Target, the protein component of ribonuclease P from Taylorella: MLSNEESSFSKRVRLLNPSEFDQVFKKRMIKRGVFLTLHYSKNDFDYPRLGLVIAKKFFKKAVQRNAIKRILREEFRVRKLQLSSNDYVFRAHKALPPMTLTELKRITKTDVLDLFNRIERNDK

Starting minibinder, 68 residues: QEEEVFSPKEIMEFALENFADEFDLSDEEAEELRRLVEENVADADSFEEKLRIMQRVMERFLRERARR

A model of the two together, with the target as the first chain:
Amino acid sequence: MLSNEESSFSKRVRLLNPSEFDQVFKKRMIKRGVFLTLHYSKNDFDYPRLGLVIAKKFFKKAVQRNAIKRILREEFRVRKLQLSSNDYVFRAHKALPPMTLTELKRITKTDVLDLFNRIERNDK
Amino acid sequence: QEEEVFSPKEIMEFALENFADEFDLSDEEAEELRRLVEENVADADSFEEKLRIMQRVMERFLRERARR
């Protein structure tokens, strides 16, 4: 079960269909963090799905974009059994000041954790 | 709760970026896919049709990529 998700880039839990992707943005359920906005909407499955939008206009270096995406995927992965059956899209909404990769990772993780915590409180 | 409104073009760009991430497309592959989508959706009658065409182009792109 878990090996299939790991080997196939977690396709089952990734939001890939463009029409479904559009529906998340139409529902307008959001939480805004420091540089990440979490868009979400209820889906018709019994599991959550993840979408990522880390635009080059905000993060010019591939190493930066990949570091952000890796943290987002990992934080989703460890929570997927506890998350509600929503489609979740993380979108960068602004650039950050120049900083080290270590600092970027720290800010990213803090932002992601805050966003997920705010969603969990609303699910009570 | 903030309200954000994105244009059809922006939504399609977001979907392309998400797809490129999932399949680890190079910048060159992502640009090729963007061009293919733009060509195939040019004459679509509605945004919903553009999204359906986009999905088909993306699926075809993966099949052809796997043969390389």

The site combines a target helix bearing Pro18, Phe21, Asp22 and Phe25, the loop from Arg14 to Asn17, and the strand from Leu50 to Val53. Basic target residues, including Arg32, Lys69, Arg73 and Arg91, add positive charge. The binder meets this surface mainly through its opening loop and its first and third helices.

Every structure and binding effect described here is computed, not measured. Each design makes a swap in the baseline, the best binder so far, which at first is the starting sequence.

Problem: Binder Asp21, in the first helix, forms salt bridges with target Arg14, Lys69 and Arg73. What does Asp21 to Arg do?

Solution: The swap is predicted to be severely damaging. The binder can no longer be placed reliably, probably because a positive side chain now faces a positive cluster.

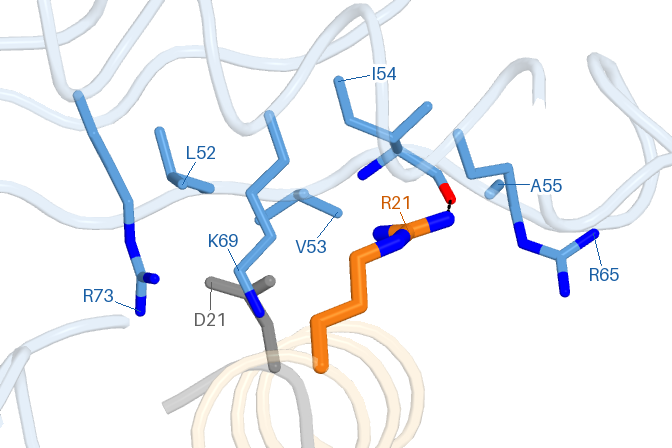
Binder Asp21 to Arg near target Arg65, Lys69 and Arg73, with the old side chain gray, the new one orange and target residues blue. Only one of the repeated predictions is pictured each time, with dashes for its possible hydrogen bonds; the text follows the consensus of the predictions, so the two can differ.

Problem: Binder Met54, in the third helix, rests against target Pro18. How does Met54 to Asp fare?

Solution: It is predicted to be tolerated, and the baseline stays. In a shifted pose, the aspartate touches target Asn17 and Pro18 and hydrogen-bonds to target Ser19, including its backbone. These gains may offset packing lost by binder Phe6, Ile11 and Phe14.

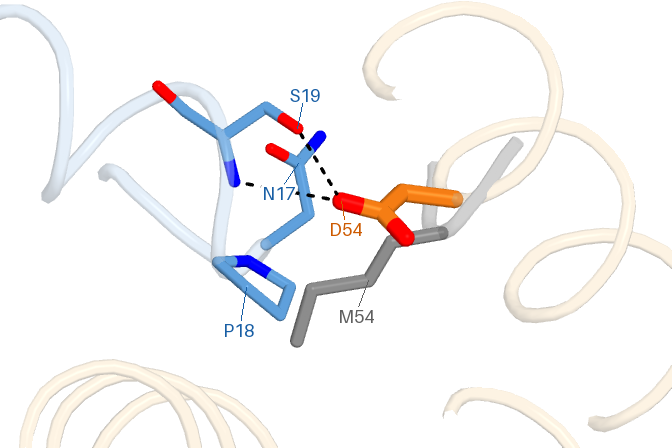
Binder Met54 to Asp beside target Asn17, Pro18 and Ser19, with the old binder laid onto the new pose.

Problem: Binder Glu3, in the opening loop, lies against target Arg28 in a salt bridge. What follows from Glu3 to Gln?

Solution: The predicted effect is neutral, and the swap is not kept. Glutamine finds no lasting partner, suggesting that this ion pair near the chain's end contributes little.

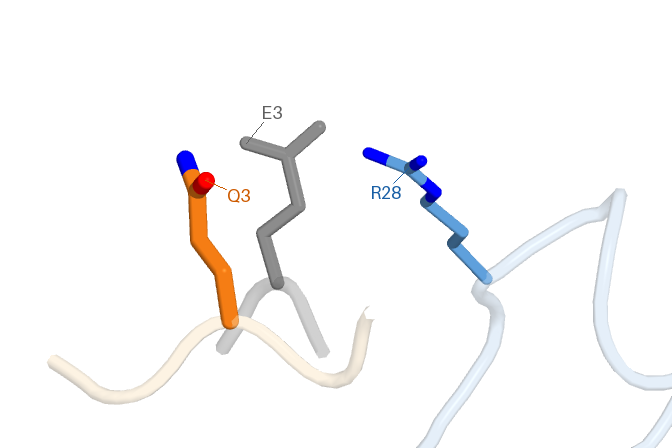
Binder Glu3 to Gln beside target Arg28.

Problem: Binder Gln55, in the third helix, hydrogen-bonds to target Asn17 and touches target Pro18. What about Gln55 to Tyr?

Solution: This design is a poorer predicted binder. Tyrosine touches both residues without the hydrogen bond, and binder Asn18 loses its bonds to target Arg14 and Leu15. The new packing apparently fails to repay those losses.

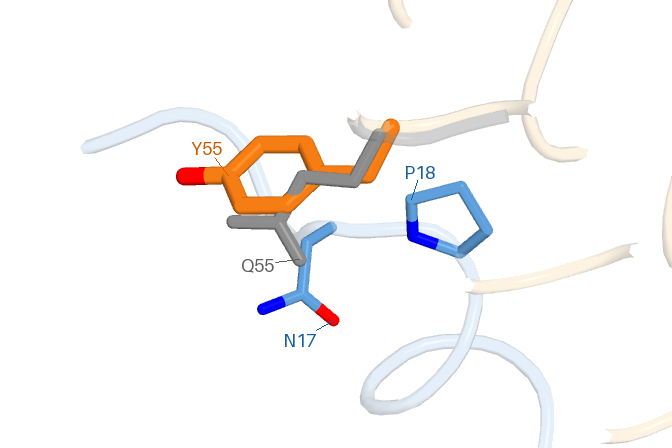
Binder Gln55 to Tyr beside target Asn17 and Pro18.

Problem: With binder Met54 still against target Pro18, how does Met54 to Val compare?

Solution: It is inferior by the score. Valine still reaches the proline, but binder Gln55 loses it, and binder Phe14 parts from target Phe21. A short, branched side chain may unsettle the packing without offering aspartate's compensating hydrogen bonds.

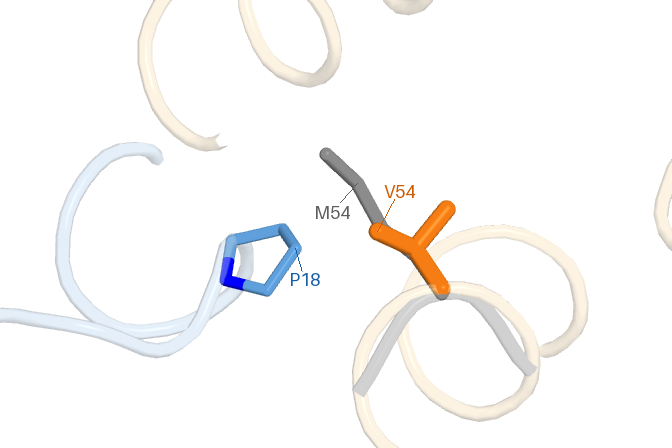
Binder Met54 to Val beside target Pro18.

Problem: Binder Asn18, in the first helix, hydrogen-bonds to target Arg14 and the backbone of target Leu15 and Leu52, while touching target Phe21 and Gly51. What does Asn18 to Leu do?

Solution: The design is less likely to bind, by the model. Leucine preserves the packing, but its side chain cannot hydrogen-bond, which probably explains the decline. Binder Asp21 also loses its salt bridge to target Arg14.

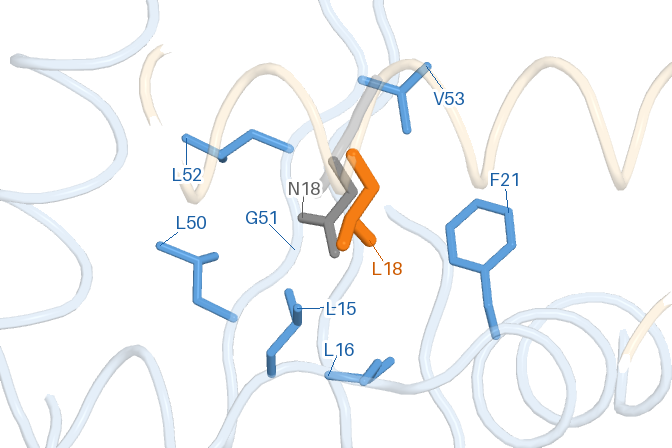
Binder Asn18 to Leu among target Leu15, Phe21, Gly51 and Leu52.

Problem: At that same binder position, bonded to the target's loop and strand, what comes of Asn18 to Ile?

Solution: The predicted effect is strongly negative. Isoleucine contacts target Phe21, Gly51 and Val53 but makes none of the hydrogen bonds. Branching next to the backbone may make it a more awkward fit than leucine.

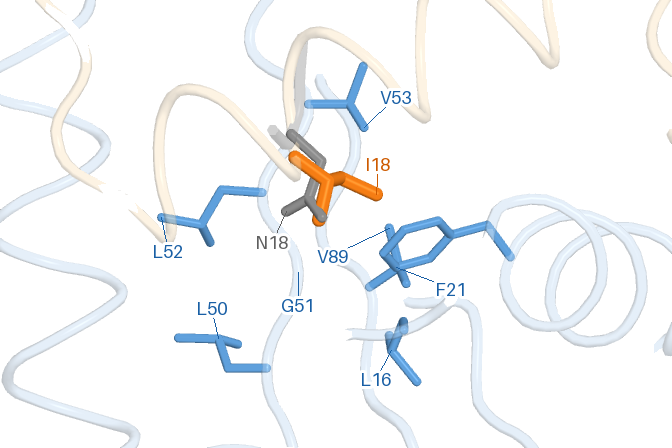
Binder Asn18 to Ile among target Phe21, Gly51 and Val53.

Problem: The amide of binder Asn18 reaches the backbone of both target Leu15 and Leu52. How does Asn18 to Asp fare?

Solution: It is predicted to be damaging. Aspartate keeps the contact with target Phe21 and the bond to target Leu52 but loses the other bonds. Although similar in shape, it cannot donate a hydrogen bond, and its charge may be costly in an enclosed spot.

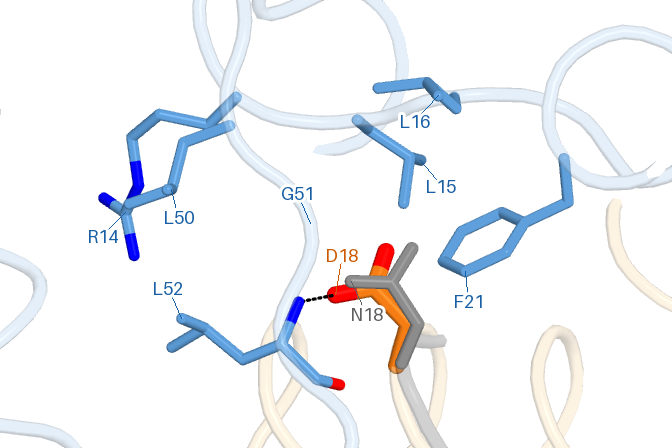
Binder Asn18 to Asp among target Arg14, Leu15, Phe21 and Leu52.

Problem: Binder Phe47, in the third helix, leans on target Asp22. What is the effect of Phe47 to Tyr?

Solution: The design is a better predicted binder and becomes the baseline. Tyrosine retains the packing and adds a hydrogen bond to target Asp22. The gain probably comes from giving that carboxylate a hydroxyl partner while keeping the ring.

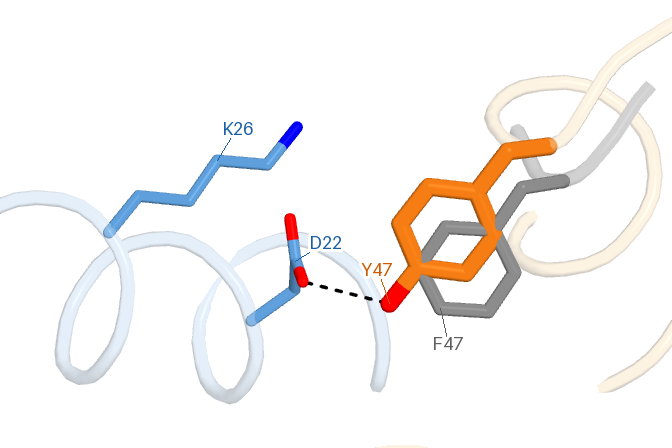
Binder Phe47 to Tyr near target Asp22 and Lys26.

Problem: In the baseline carrying Tyr47, binder Asn18 still bonds to target Arg14, Leu15 and Leu52. What does Asn18 to Ile do here?

Solution: Again the design is far inferior by the score. Isoleucine meets target Phe21, Gly51 and Val53, while binder Glu22 and Phe23 let go of target Leu16. The improvement elsewhere seemingly cannot cover for the missing hydrogen bonds.

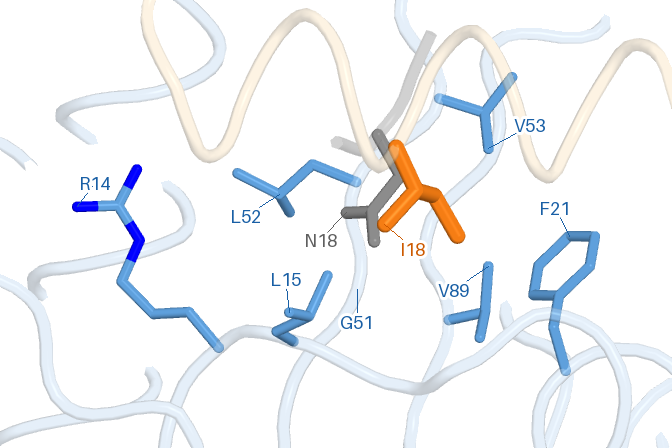
Binder Asn18 to Ile among target Arg14, Leu15, Phe21, Gly51 and Val53.

Problem: Binder Ala15, in the first helix, sits against target Phe21. What happens with Ala15 to Leu?

Solution: Binding becomes much less likely, by the model. No dependable arrangement of the complex emerges, so contacts cannot explain the result. Crowding in a space suited to a methyl group is one possibility.

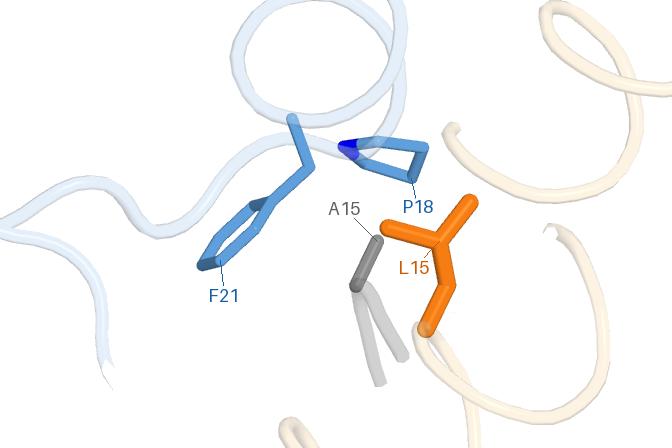
Binder Ala15 to Leu near target Pro18 and Phe21.

Problem: Binder Phe6, in the opening loop, contacts target Phe25 and Arg91. How does Phe6 to Met compare?

Solution: The two are about level by the score, so phenylalanine stays. Methionine reaches the same partners, suggesting that a sizeable nonpolar side chain serves here even without a ring.

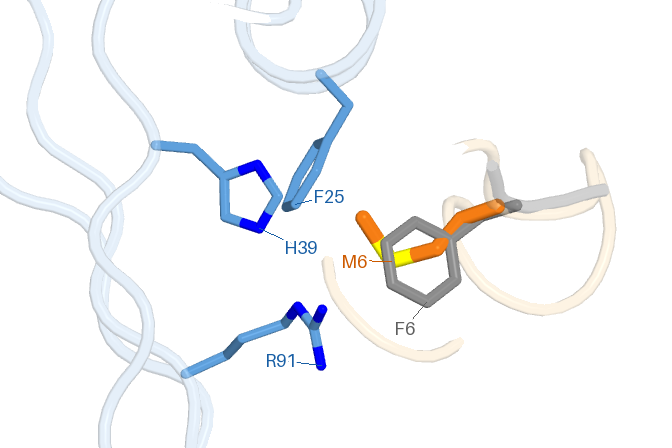
Binder Phe6 to Met near target Phe25, His39 and Arg91.

Problem: Binder Asn18 combines its hydrogen bonds with packing against target Phe21 and Gly51. What follows from Asn18 to Val?

Solution: This is a far poorer predicted binder. Valine keeps only the packing, the pose moves, and binder Asp21 and Glu22 lose their salt bridges to target Arg14. The amide may therefore help position neighbouring residues too.

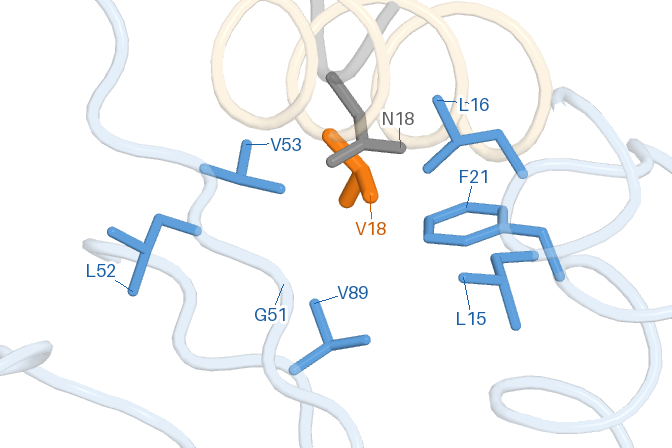
Binder Asn18 to Val among target Leu15, Phe21, Gly51 and Leu52.

Problem: Binder Gln55 still bonds to target Asn17 and touches target Pro18. What does Gln55 to Trp do?

Solution: The swap is predicted to be advantageous and joins Tyr47 in the baseline. Tryptophan spreads across target Leu16, Asn17 and Pro18, and binder Ala15 gains contact with that proline. The larger ring system reaches target Leu16, which tyrosine does not, and this broader packing may outweigh the lost hydrogen bond.

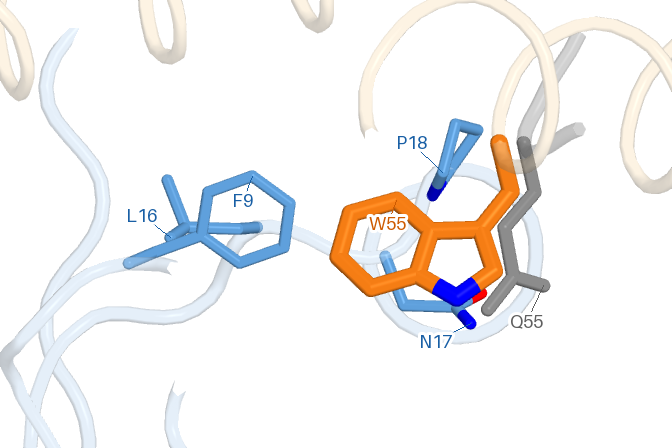
Binder Gln55 to Trp near target Leu16, Asn17 and Pro18.

Problem: Binder Glu4, in the opening loop, forms salt bridges with target Arg32 and Arg91. What about Glu4 to Ala?

Solution: It is predicted to be tolerated, leaving the baseline unchanged. Alanine makes no persistent contact with the target. Salt bridges from a loop may yield little once the costs of shedding water and losing flexibility are paid.

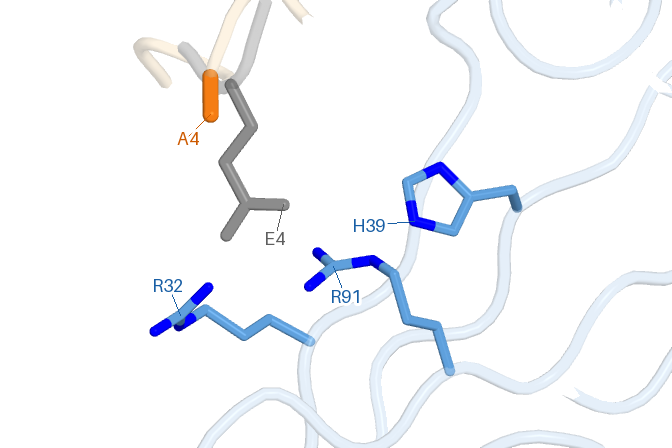
Binder Glu4 to Ala near target Arg32, His39 and Arg91.

Problem: Binder Ala15 now touches both target Pro18 and Phe21. How does Ala15 to Trp fare?

Solution: The predicted effect is negative. Tryptophan keeps both contacts and hydrogen-bonds to the backbone of target Leu16, but binder Met58 loses target Pro18. Bulk seems unwelcome here, although the new bond may soften the penalty compared with leucine.

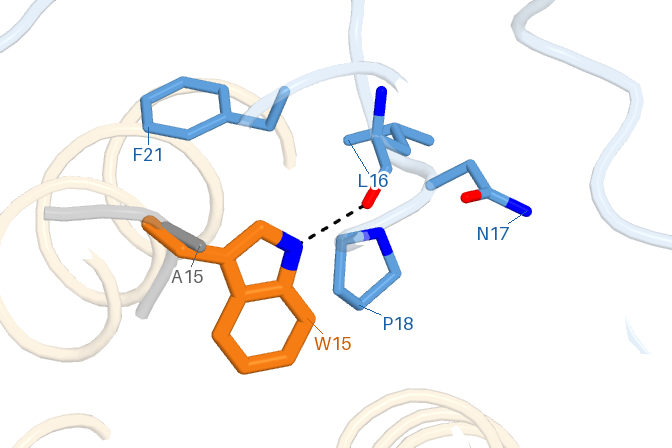
Binder Ala15 to Trp near target Leu16, Pro18 and Phe21.

Problem: In this baseline, binder Asn18 bonds to target Arg14, Leu15 and Leu52 and touches target Phe21. What comes of Asn18 to Phe?

Solution: The swap is predicted to be highly damaging. The ring presses against target Leu15, Phe21, Gly51 and Leu52, while binder Glu22 loses target Arg14. Extra nonpolar contact appears to be no substitute for the amide's hydrogen bonds.

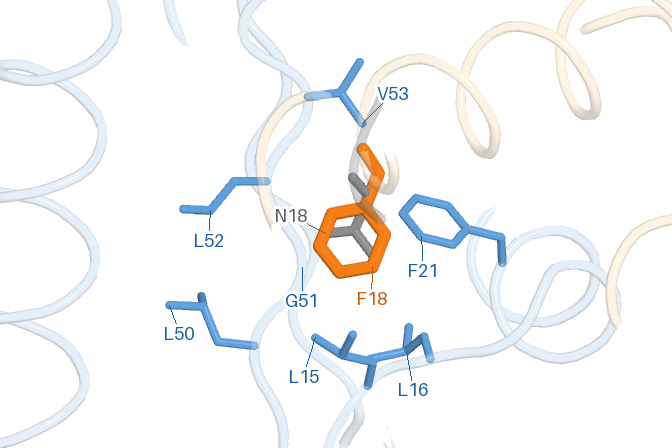
Binder Asn18 to Phe among target Leu15, Phe21, Gly51 and Leu52.

Problem: Binder Glu22, in the first helix, lies against target Arg14 and Leu16 and forms a salt bridge with that arginine. What does Glu22 to Gln do?

Solution: The design is superior by the score and becomes the baseline. Glutamine keeps the packing and trades the salt bridge for a hydrogen bond to the backbone of target Leu50. Binder Asp21 gains hydrogen bonds to target Ile54 and Arg73, though binder Asn18 loses its bond to target Arg14. Unlike a carboxylate, an amide can donate to a backbone carbonyl, which may seat the helix better.

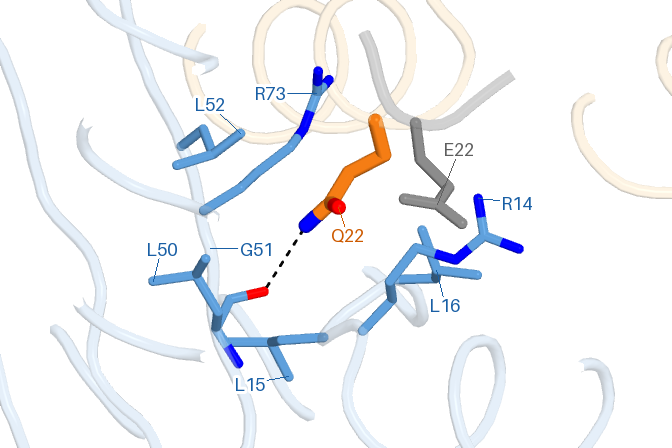
Binder Glu22 to Gln near target Arg14, Leu16, Leu50 and Arg73.

The best design overall carries Phe47 to Tyr, Gln55 to Trp and Glu22 to Gln, and is a far better predicted binder than the start.

Final sequence: QEEEVFSPKEIMEFALENFADQFDLSDEEAEELRRLVEENVADADSYEEKLRIMWRVMERFLRERARR

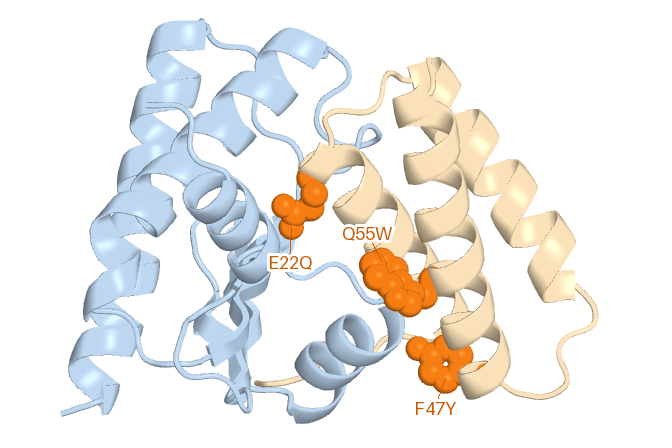
The whole final complex, with the target pale blue, the binder pale orange and the changed binder side chains Gln22, Tyr47 and Trp55 as orange spheres.

The predictions favor a first helix that hydrogen-bonds to the target's backbone through neutral amides, binder Asn18 and Gln22. They also favor a small residue at binder position 15 and an acid at position 21, facing target Lys69 and Arg73. Binder Ile11 and Phe14 provide nonpolar packing around target Phe25, though no swap tests them.

In the third helix, the predictions favor binder Tyr47 as a hydrogen-bond partner for target Asp22, and the broad ring system of binder Trp55 over target Leu16 to Pro18. Binder position 54 accepts methionine or, with a changed pose, aspartate. The opening loop is more forgiving, tolerating the loss of charge at either binder Glu3 or Glu4, or methionine at position 6.

The binder choices to avoid, by the model, are arginine at position 21, bulk at 15, valine at 54, tyrosine at 55 and, most consistently, replacing Asn18, whether with a nonpolar side chain or with its acidic look-alike.